# An antibody Fv interface with a bacterial DUF2132 protein

The target was a bacterial DUF2132 domain-containing protein. Its binding site combined a lysine-bearing helical surface with neighbouring loops, including a partly hydrophobic C-terminal tail.

Target sequence: MPDNPADRQHPNDPLHGITLETMLKQLVNKYGWDGLAKRIRINCFKKNPNFKSSLTFLRKTPWARSKVEELYKNSRFWVDL

Starting Fv: VH: EVQLVQSGAEVKKPGESLKISCKGSGYEFIVFYIGWVRQMPGKGLEWMGMIDPLPGRTRYSPSFQGQVTISADKSITTAYLQWSSLKASDTAMYYCARLRYDGYPKSTMPWGQGTLVTVSS VL: DIVMTQTPLSSPVTLGQPASISCRSSQSLVYSDGDTLLSWLQQRPGQPPRLLIYKASNRASGVPDRFSGSGAGTDFTLKISRVEAEDVGVYYCMQMLTMLFTFGGGTKVEIK

In silico complex, binder last:
């Protein structure tokens, strides 16, 4: 499932062209689930976290998605391939 | 718990193709990078390149660009290293390793057990 | 490419005595967050490499405290305070600052 329309950004967003799936993956890589849970306080990052369930929750939950997008914009990543 | 299991040893002739594998388990495959390392007999470690399994983006060391293909299949949590035409100088041990950014308090770097590739007439 | 230079090439050591391995990088390994992205690996005979030290000075999980890493910028040292028989092998420094990782040439530690 390489592309999900629900993952798309608004055209004028600095995150244009970056999917929610990519954002979550890079944040989990950088911070781990524990670090992510400390920065964004939602249960799917804290209680038995996994990529699939967290992505599903974020796709359905605009306020949580916004927190992920803000953290992503404020993060610097070691690897930008 | 975290394991990288590589495919078995290969004995090949020059000019043959080969694809070796590195299967990850016990972790979320798409969250981590997989790198490949060559070690020629009696020699040191050489970085070949890596893949980010999502979106499938690769980066090669200059010495290996155009010489091998690194790929991944997310659906079976497996990374691959591939030659279209082997040379005798490709005789080596090949390792895969799982990579992450060191933002955690405690870093790990799991390695596969190695795949010996022997290329001779 | 960032060139990593290790010395010595071989370090024969009497059991129980210290060993010291040097590594020099062709440029600073300090990342924008202040971390020094230098790792040390151990490869015992017949085994894959394993991580010993990350971020120049932090021991990886399960690594005995006789191993220590130090240094910043471009000059790094791995020390084994008292060499044991299980420490025989080849040691590599590895820069992880750029996506084009590079290794030092390796230092063979052996018991004399």
């Amino acid at each position: 499932m390489p592309d999900n329309p629900a993952d798309r950004q608004h055209p004028n967003d600095p995150l244009h062209g970056i999917t929610l799936e990519t954002m979550l993956k890079q944040l989990v890589n950088k911070y781990g689930w524990d670090g992510l849970a400390k920065r964004i306080r939602i249960n799917c990052f804290k209680k038995n976290p996994n990529f699939k369930s967290s992505l599903t929750f974020l796709r359905k939950t605009p306020w949580a998605r916004s927190k992920v997008e803000e953290l992503y914009k404020n993060s610097r990543f070691w690897v930008d391939l | 718990e975290v394991q990288l299991v590589q495919s078995g040893a290969e004995v090949k002739k020059p000019g043959e193709s080969l694809k070796i594998s590195c299967k990850g388990s016990g972790y979320e495959f798409i969250v981590f990078y997989i790198g490949w390392v060559r070690q020629m007999p009696g020699k040191g470690l050489e970085w070949m390149g890596m893949i980010d399994p999502l979106p499938g983006r690769t980066r090669y060391s200059p010495s290996f660009q155009g010489q091998v293909t690194i790929s991944a299949d997310k659906s079976i949590t497996t990374a691959y290293l591939q030659w279209s035409s082997l040379k005798a100088s490709d005789t080596a041990m090949y390792y895969c390793a799982r990579l992450r950014y060191d933002g955690y308090p405690k870093s790990t770097m799991p390695w596969g057990q190695g795949t010996l590739v022997t290329v001779s007439s | 490419d960032i060139v990593m230079t290790q010395t010595p090439l071989s370090s024969p050591v009497t059991l129980g005595q210290p060993a010291s391995i040097s590594c020099r990088s062709s440029q600073s390994l300090v990342y924008s967050d202040g971390d020094t992205l230098l790792s040390w690996l151990q490869q015992r005979p017949g085994q894959p490499p394993r991580l010993l030290i990350y971020k120049a000075s932090n021991r990886a999980s399960g690594v005995p405290d006789r191993f220590s890493g130090s240094g910043a910028g471009t000059d790094f040292t791995l020390k084994i305070s008292r060499v044991e028989a299980e420490d025989v092998g080849v040691y590599y420094c590895m820069q992880m600052l750029t996506m084009l990782f590079t290794f030092g040439g390796g230092t063979k530690v052996e018991i004399k």

All structures and effects on binding came from computation, not experiment. Numbering is sequential along each chain. Antibody residues are labelled heavy or light, and unlabelled residues belong to the target. Each step mutated the incumbent, the best design up to that point, and was compared with it.

## CDR-L1 and the heavy-chain contact surface

Step 1 introduced light S32W, at a CDR-L1 serine that grazed R76. The variant was predicted to be a far weaker binder than the incumbent. It could not be placed reliably on the target, perhaps because this position had no room for an indole ring.

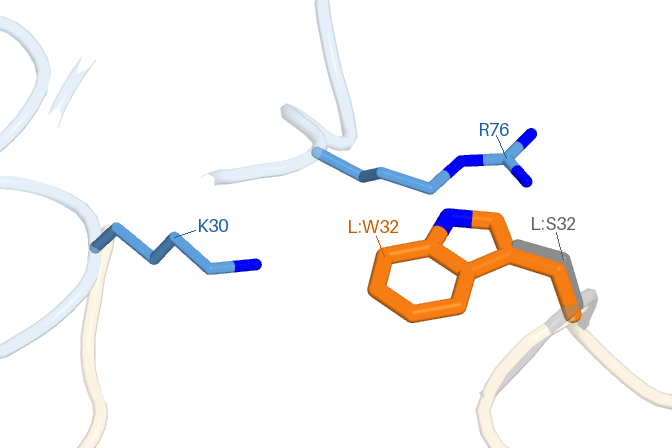
Light S32W overlaid on the earlier pose, with the old side chain in gray, the new one in orange, and target K30 and R76 in blue. Dashes in these pictures mark polar contacts in a single prediction; the description keeps to bonds found in a majority of the models.

Step 2 made heavy I30L in CDR-H1, where isoleucine rested against F51. With this mutation, affinity was expected to fall sharply. No dependable complex emerged. Since both side chains are hydrophobic and equal in size, the branching of isoleucine may have mattered for fit or loop shape.

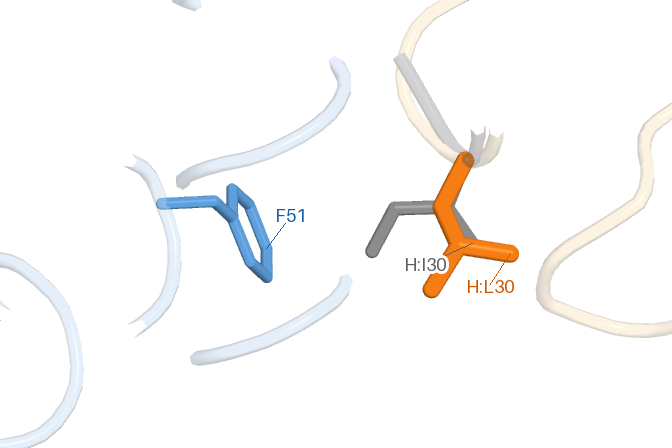
Heavy I30L overlaid on the earlier pose, beside target F51.

Step 3 combined heavy Y33N and heavy Y104G. The first tyrosine lay against V79; the second met target Y31 and G32 and hydrogen-bonded to the G32 backbone. The pair gave a large predicted affinity loss. The binding mode was unresolved, and the loss could not be assigned to either missing ring.

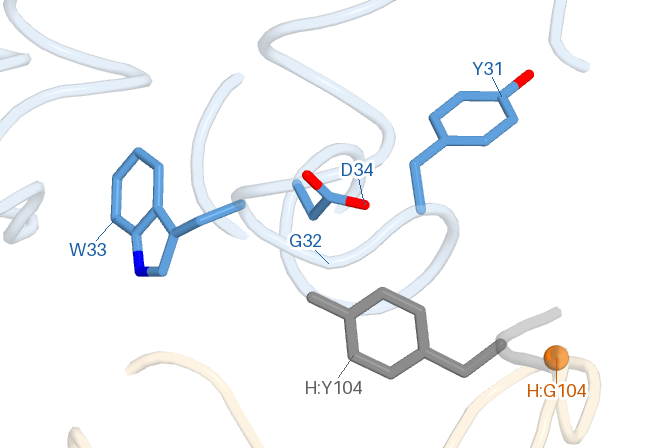
Heavy Y104G with target Y31, G32, W33 and D34.

Step 4 tested heavy R57M. This CDR-H2 arginine leaned on L81 and hydrogen-bonded to its backbone. The variant was modelled as a weaker binder. Methionine kept no lasting target contact, suggesting that a hydrophobic chain needed a hydrogen-bond donor to hold it at the end of the tail.

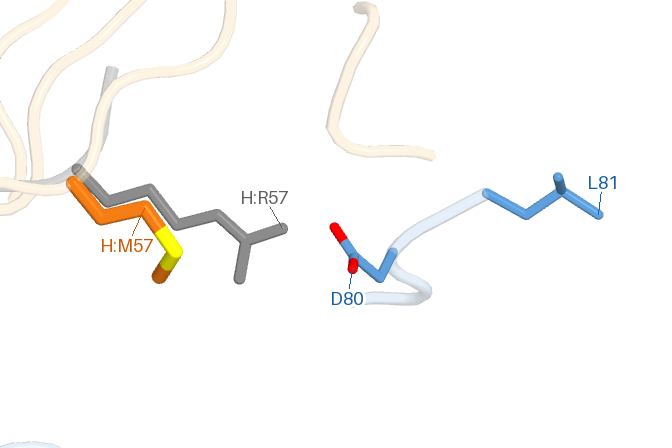
Heavy R57M near target D80 and L81.

Step 5 made heavy Y33N alone, replacing the ring beside V79. Affinity was expected to drop steeply, and the variant had no reliable placement. This mutation was thus sufficient for a loss like that of step 3, probably because a small amide could not supply the ring's packing surface.

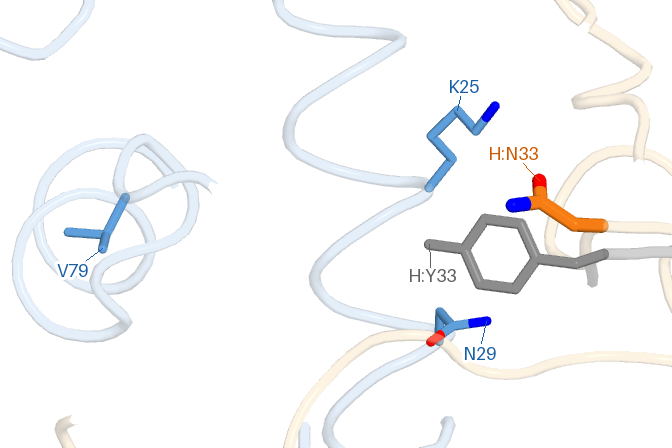
Heavy Y33N with target K25, N29 and V79.

Step 6 paired heavy F32Y, at a residue brushing N29, with heavy Y33T, at the V79 contact. The result was a large computed loss of affinity. New contacts could not be established, but by analogy with step 5, removal of the heavy Y33 ring was the likelier cause.

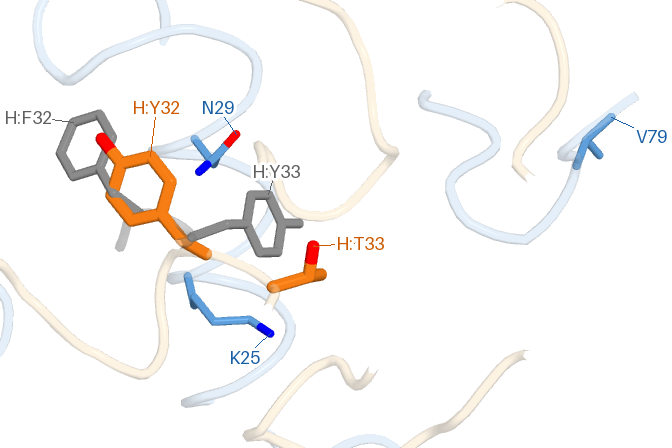
Heavy F32Y and Y33T with target K25, N29 and V79.

## CDR-H3, CDR-H2 and neighbouring loops

Step 7 combined heavy I30L, Y101R and Y104T. Heavy I30 had contacted F51, and heavy Y104 had met target Y31 and G32. Heavy Y101 lay against K30 and W78, its backbone bonded to N29. The variant was predicted to bind far more weakly and lacked a credible bound arrangement. Heavy I30L had already been costly alone, so the CDR-H3 mutations could not be judged.

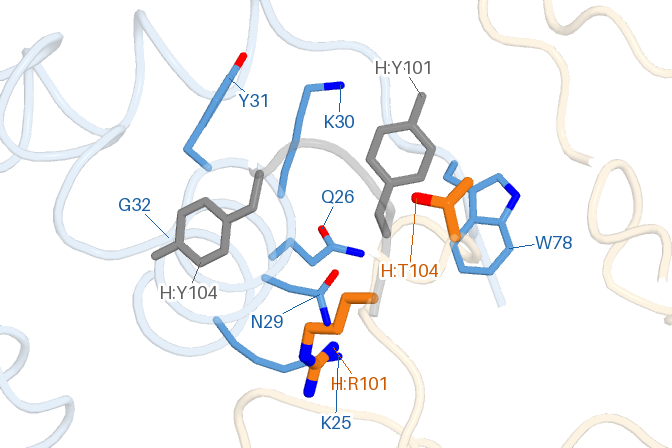
Heavy Y101R and Y104T overlaid on the earlier pose, near target N29, K30, Y31, G32 and W78.

Step 8 joined heavy L54A with light Y31F. The leucine touched E21 and bonded to K25 through its backbone, while the tyrosine hydrogen-bonded to the F77 backbone. Affinity was expected to decrease greatly. Without a trustworthy complex, the effects of shortening the leucine and deleting the hydroxyl remained inseparable.

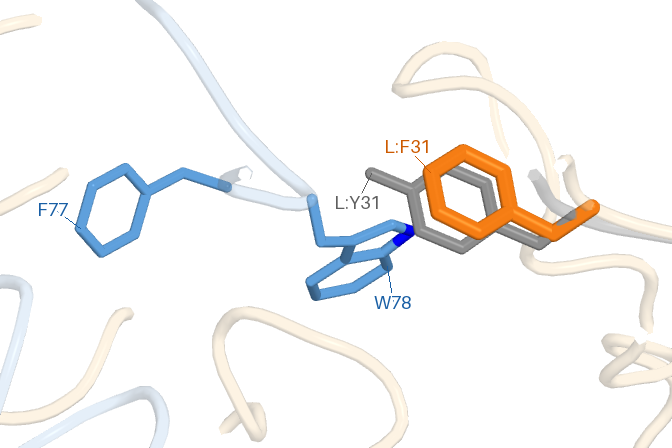
Light Y31F overlaid on the earlier pose, beside target F77 and W78.

Step 9 introduced heavy M50E, D52K and L54V. The original residues respectively grazed L81, formed a salt bridge with K25, and contacted E21 and K25. A large predicted affinity loss followed, with no settled binding mode. Placing lysine opposite K25 plausibly turned attraction into repulsion, although the other mutations may have contributed.

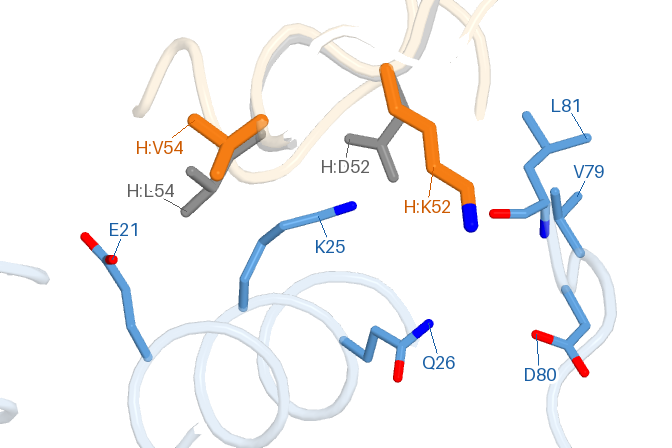
Heavy D52K and L54V overlaid on the earlier pose, near target E21, K25 and L81.

## The light-chain loops and their heavy-chain partners

Step 10 made light Y31D, replacing the tyrosine bonded to the F77 backbone. The variant was predicted to be a far stronger binder and became the incumbent. Aspartate itself had no persistent target contact. Elsewhere, heavy R100 gained packing with N29 and heavy Y101 with F77, while heavy Y104 lost its packing with target Y31. The benefit seemed indirect: removing the ring may have let CDR-H3 settle differently, or the negative charge may have suited nearby K30 and R76.

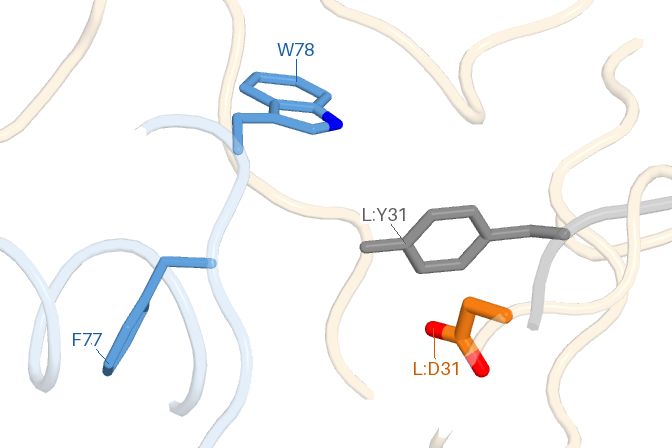
Light Y31D with target F77 and W78.

Step 11 combined heavy L54W, light D33Q and light M96L. The leucine contacted E21 and K25, the aspartate formed a salt bridge with K30, and the methionine held W78 by packing and a backbone hydrogen bond. Affinity was expected to decrease. Light Q33 hydrogen-bonded to K30 and the N74 and R76 backbones, but heavy W54 and light L96 kept only their backbone bonds. The added polar contacts apparently did not repay the lost charge pair and packing.

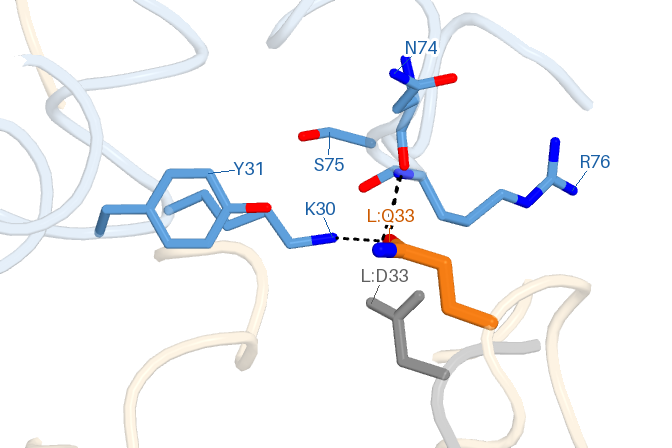
Light D33Q with target K30, Y31, N74, S75 and R76.

Step 12 made heavy P55L, heavy Y104G and light M99S. The proline had no stable contact, the tyrosine now only skimmed target Y31, and the methionine lay against W78. The set gave a predicted affinity gain and was carried forward. Light S99 stayed against W78 and hydrogen-bonded to D80, heavy L55 grazed T22, and heavy G104 made no regular contact. Heavy Y33 gained packing with K25, although some other contacts lapsed. A small hydroxyl near D80 may have helped, but no mutation was isolated.

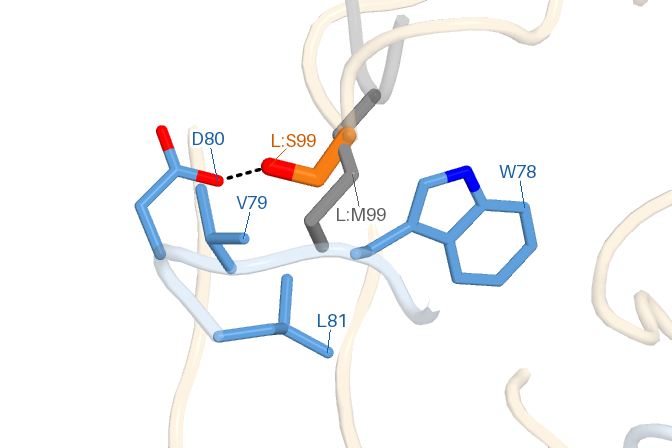
Light M99S with target W78, V79, D80 and L81.

Step 13 paired heavy F32Y with light F101I. The heavy-chain phenylalanine now bonded to K25 through its backbone, and the light-chain one contacted W78. The variant was modelled as a stronger binder and became the incumbent. Heavy Y32 only brushed K25 and N29, while light I101 remained against W78. New packing joined heavy V31 to N29, heavy R59 to L81 and heavy L99 to W78, suggesting that the pair improved the surrounding fit.

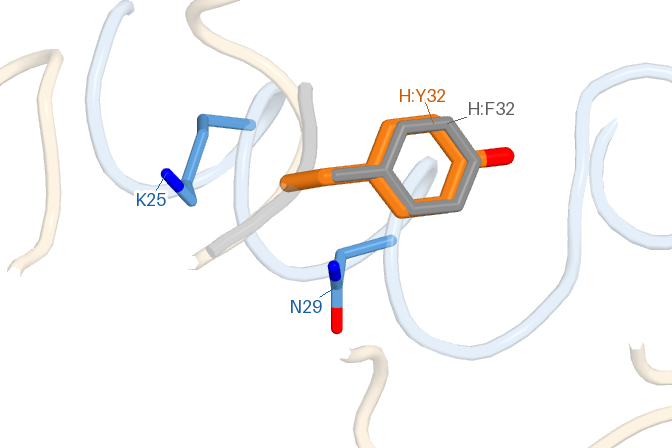
Heavy F32Y with target K25 and N29.

## Contacts around the helix and tail

Step 14 introduced heavy Y32A, L54K and D102E. The tyrosine lightly touched K25 and N29, the leucine rested on E21 and K25, and the aspartate grazed K30. Affinity was expected to fall substantially, and no reliable complex was obtained. A cavity in CDR-H1 or a positive charge beside K25 could have been responsible.

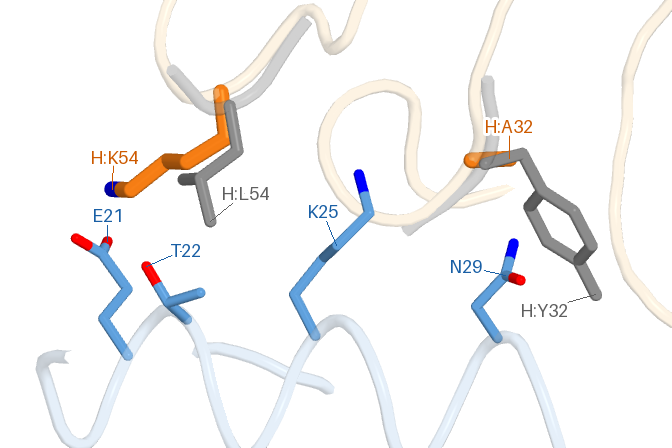
Heavy L54K and Y32A overlaid on the earlier pose, near target E21, T22, K25 and N29.

Step 15 made heavy E28D and I30E. The glutamate hydrogen-bonded to W33 and the F51 backbone while lying along N50 and F51; the isoleucine contacted F51 and, through its backbone, K25. The pair produced a predicted affinity loss. Heavy E30 preserved those contacts, but heavy D28 scarcely reached W33. Aspartate was probably too short, although the added charge beside F51 may also have cost something.

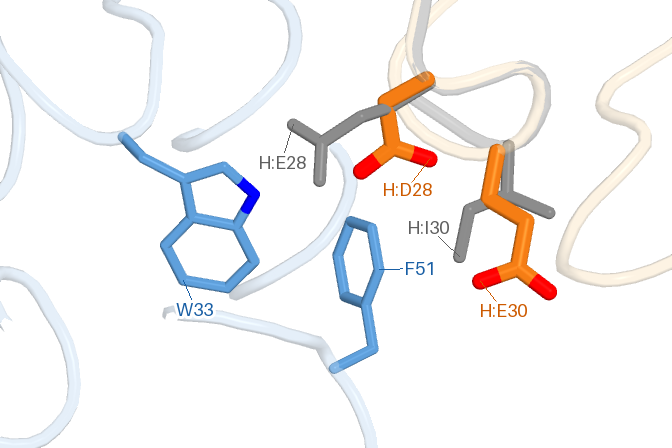
Heavy E28D and I30E near target W33 and F51, with the old binder overlaid on the new pose.

Step 16 combined heavy Y32Q, at the marginal contact with K25 and N29, and light S99Y, beside W78. The variant was predicted to bind far more weakly. Glutamine hydrogen-bonded to N29 and the new tyrosine contacted W78, but heavy Y33 and heavy M50 exchanged L81 for V79. This suggested an unfavorable shift of the tail, attributable to neither mutation alone.

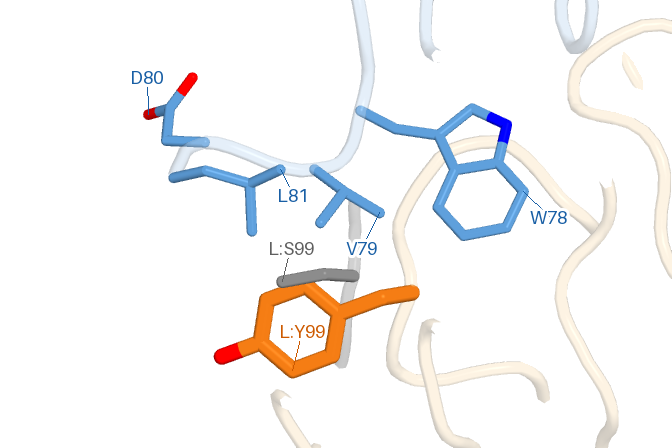
Light S99Y with target W78, V79, D80 and L81.

Step 17 made heavy R59N, heavy G104M and light T98L. The arginine formed a salt bridge with D80 and touched L81, the glycine bonded backbone to backbone with K30, and the threonine backbone bonded to W78. Affinity was expected to decline. Heavy N59 retained L81 and hydrogen-bonded to D80, heavy M104 met target Y31, and light L98 merely brushed W78. Losing the salt bridge and backbone bonds probably outweighed the new packing.

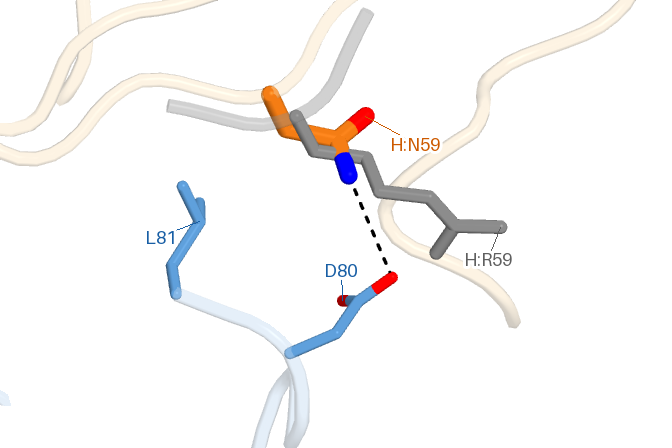
Heavy R59N with target D80 and L81.

Step 18 tested heavy L54R, at the leucine lying against E21 and K25. It gave a large predicted affinity loss and no dependable placement. Although arginine might have paired with E21, its bulk and charge presumably fitted poorly beside K25. A medium-sized, neutral side chain seemed best suited, consistent with the losses in every combination that altered this leucine.

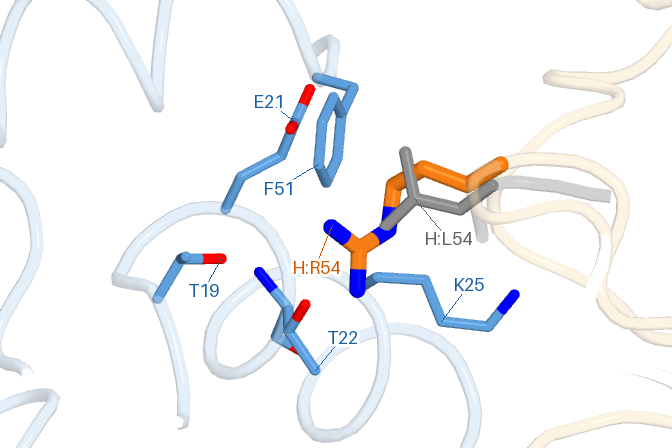
Heavy L54R overlaid on the earlier pose, near target T19, E21, T22, K25 and F51.

## The complete interface

The best design was the incumbent from step 13, predicted to bind far more strongly than the start. It carried heavy F32Y, P55L and Y104G, together with light Y31D, M99S and F101I.

Final Fv: VH: EVQLVQSGAEVKKPGESLKISCKGSGYEFIVYYIGWVRQMPGKGLEWMGMIDPLLGRTRYSPSFQGQVTISADKSITTAYLQWSSLKASDTAMYYCARLRYDGGPKSTMPWGQGTLVTVSS VL: DIVMTQTPLSSPVTLGQPASISCRSSQSLVDSDGDTLLSWLQQRPGQPPRLLIYKASNRASGVPDRFSGSGAGTDFTLKISRVEAEDVGVYYCMQMLTSLITFGGGTKVEIK

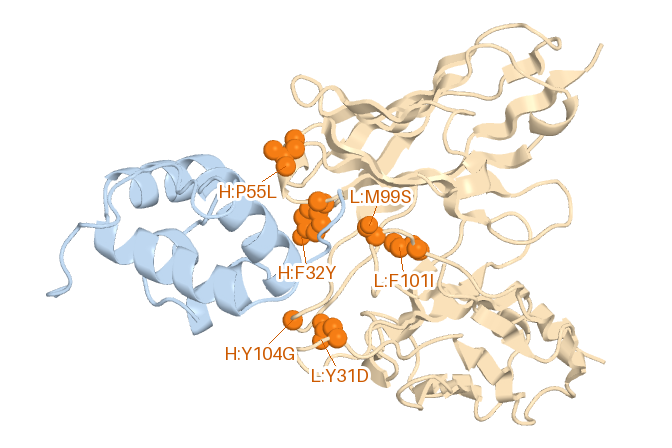
The final complex, with the target in pale blue, the binder in pale orange, and side chains differing from the start as orange spheres.

Along the helix, the predictions favored acidic partners for the lysines: heavy D52 for K25 and light D33 for K30. Heavy L54 supplied neutral packing, and the CDR-H3 backbone, including heavy G104, bonded to N29 and K30. Near F51, the long carboxylate of heavy E28 and the branched heavy I30 were preferred.

At the tail, the favored design surrounded W78 with aromatic heavy Y33 and heavy Y101, hydrophobic light M96 and light I101, and small light S99. Heavy R57 and heavy R59 held L81, the latter also pairing with D80. In CDR-L1, aspartate at light 31 and serine at light 32 fared better than aromatic residues. The predictions argued against shrinking heavy Y33, placing positive charge beside K25, or trading salt bridges for neutral contacts, although that last preference rested on combined mutations.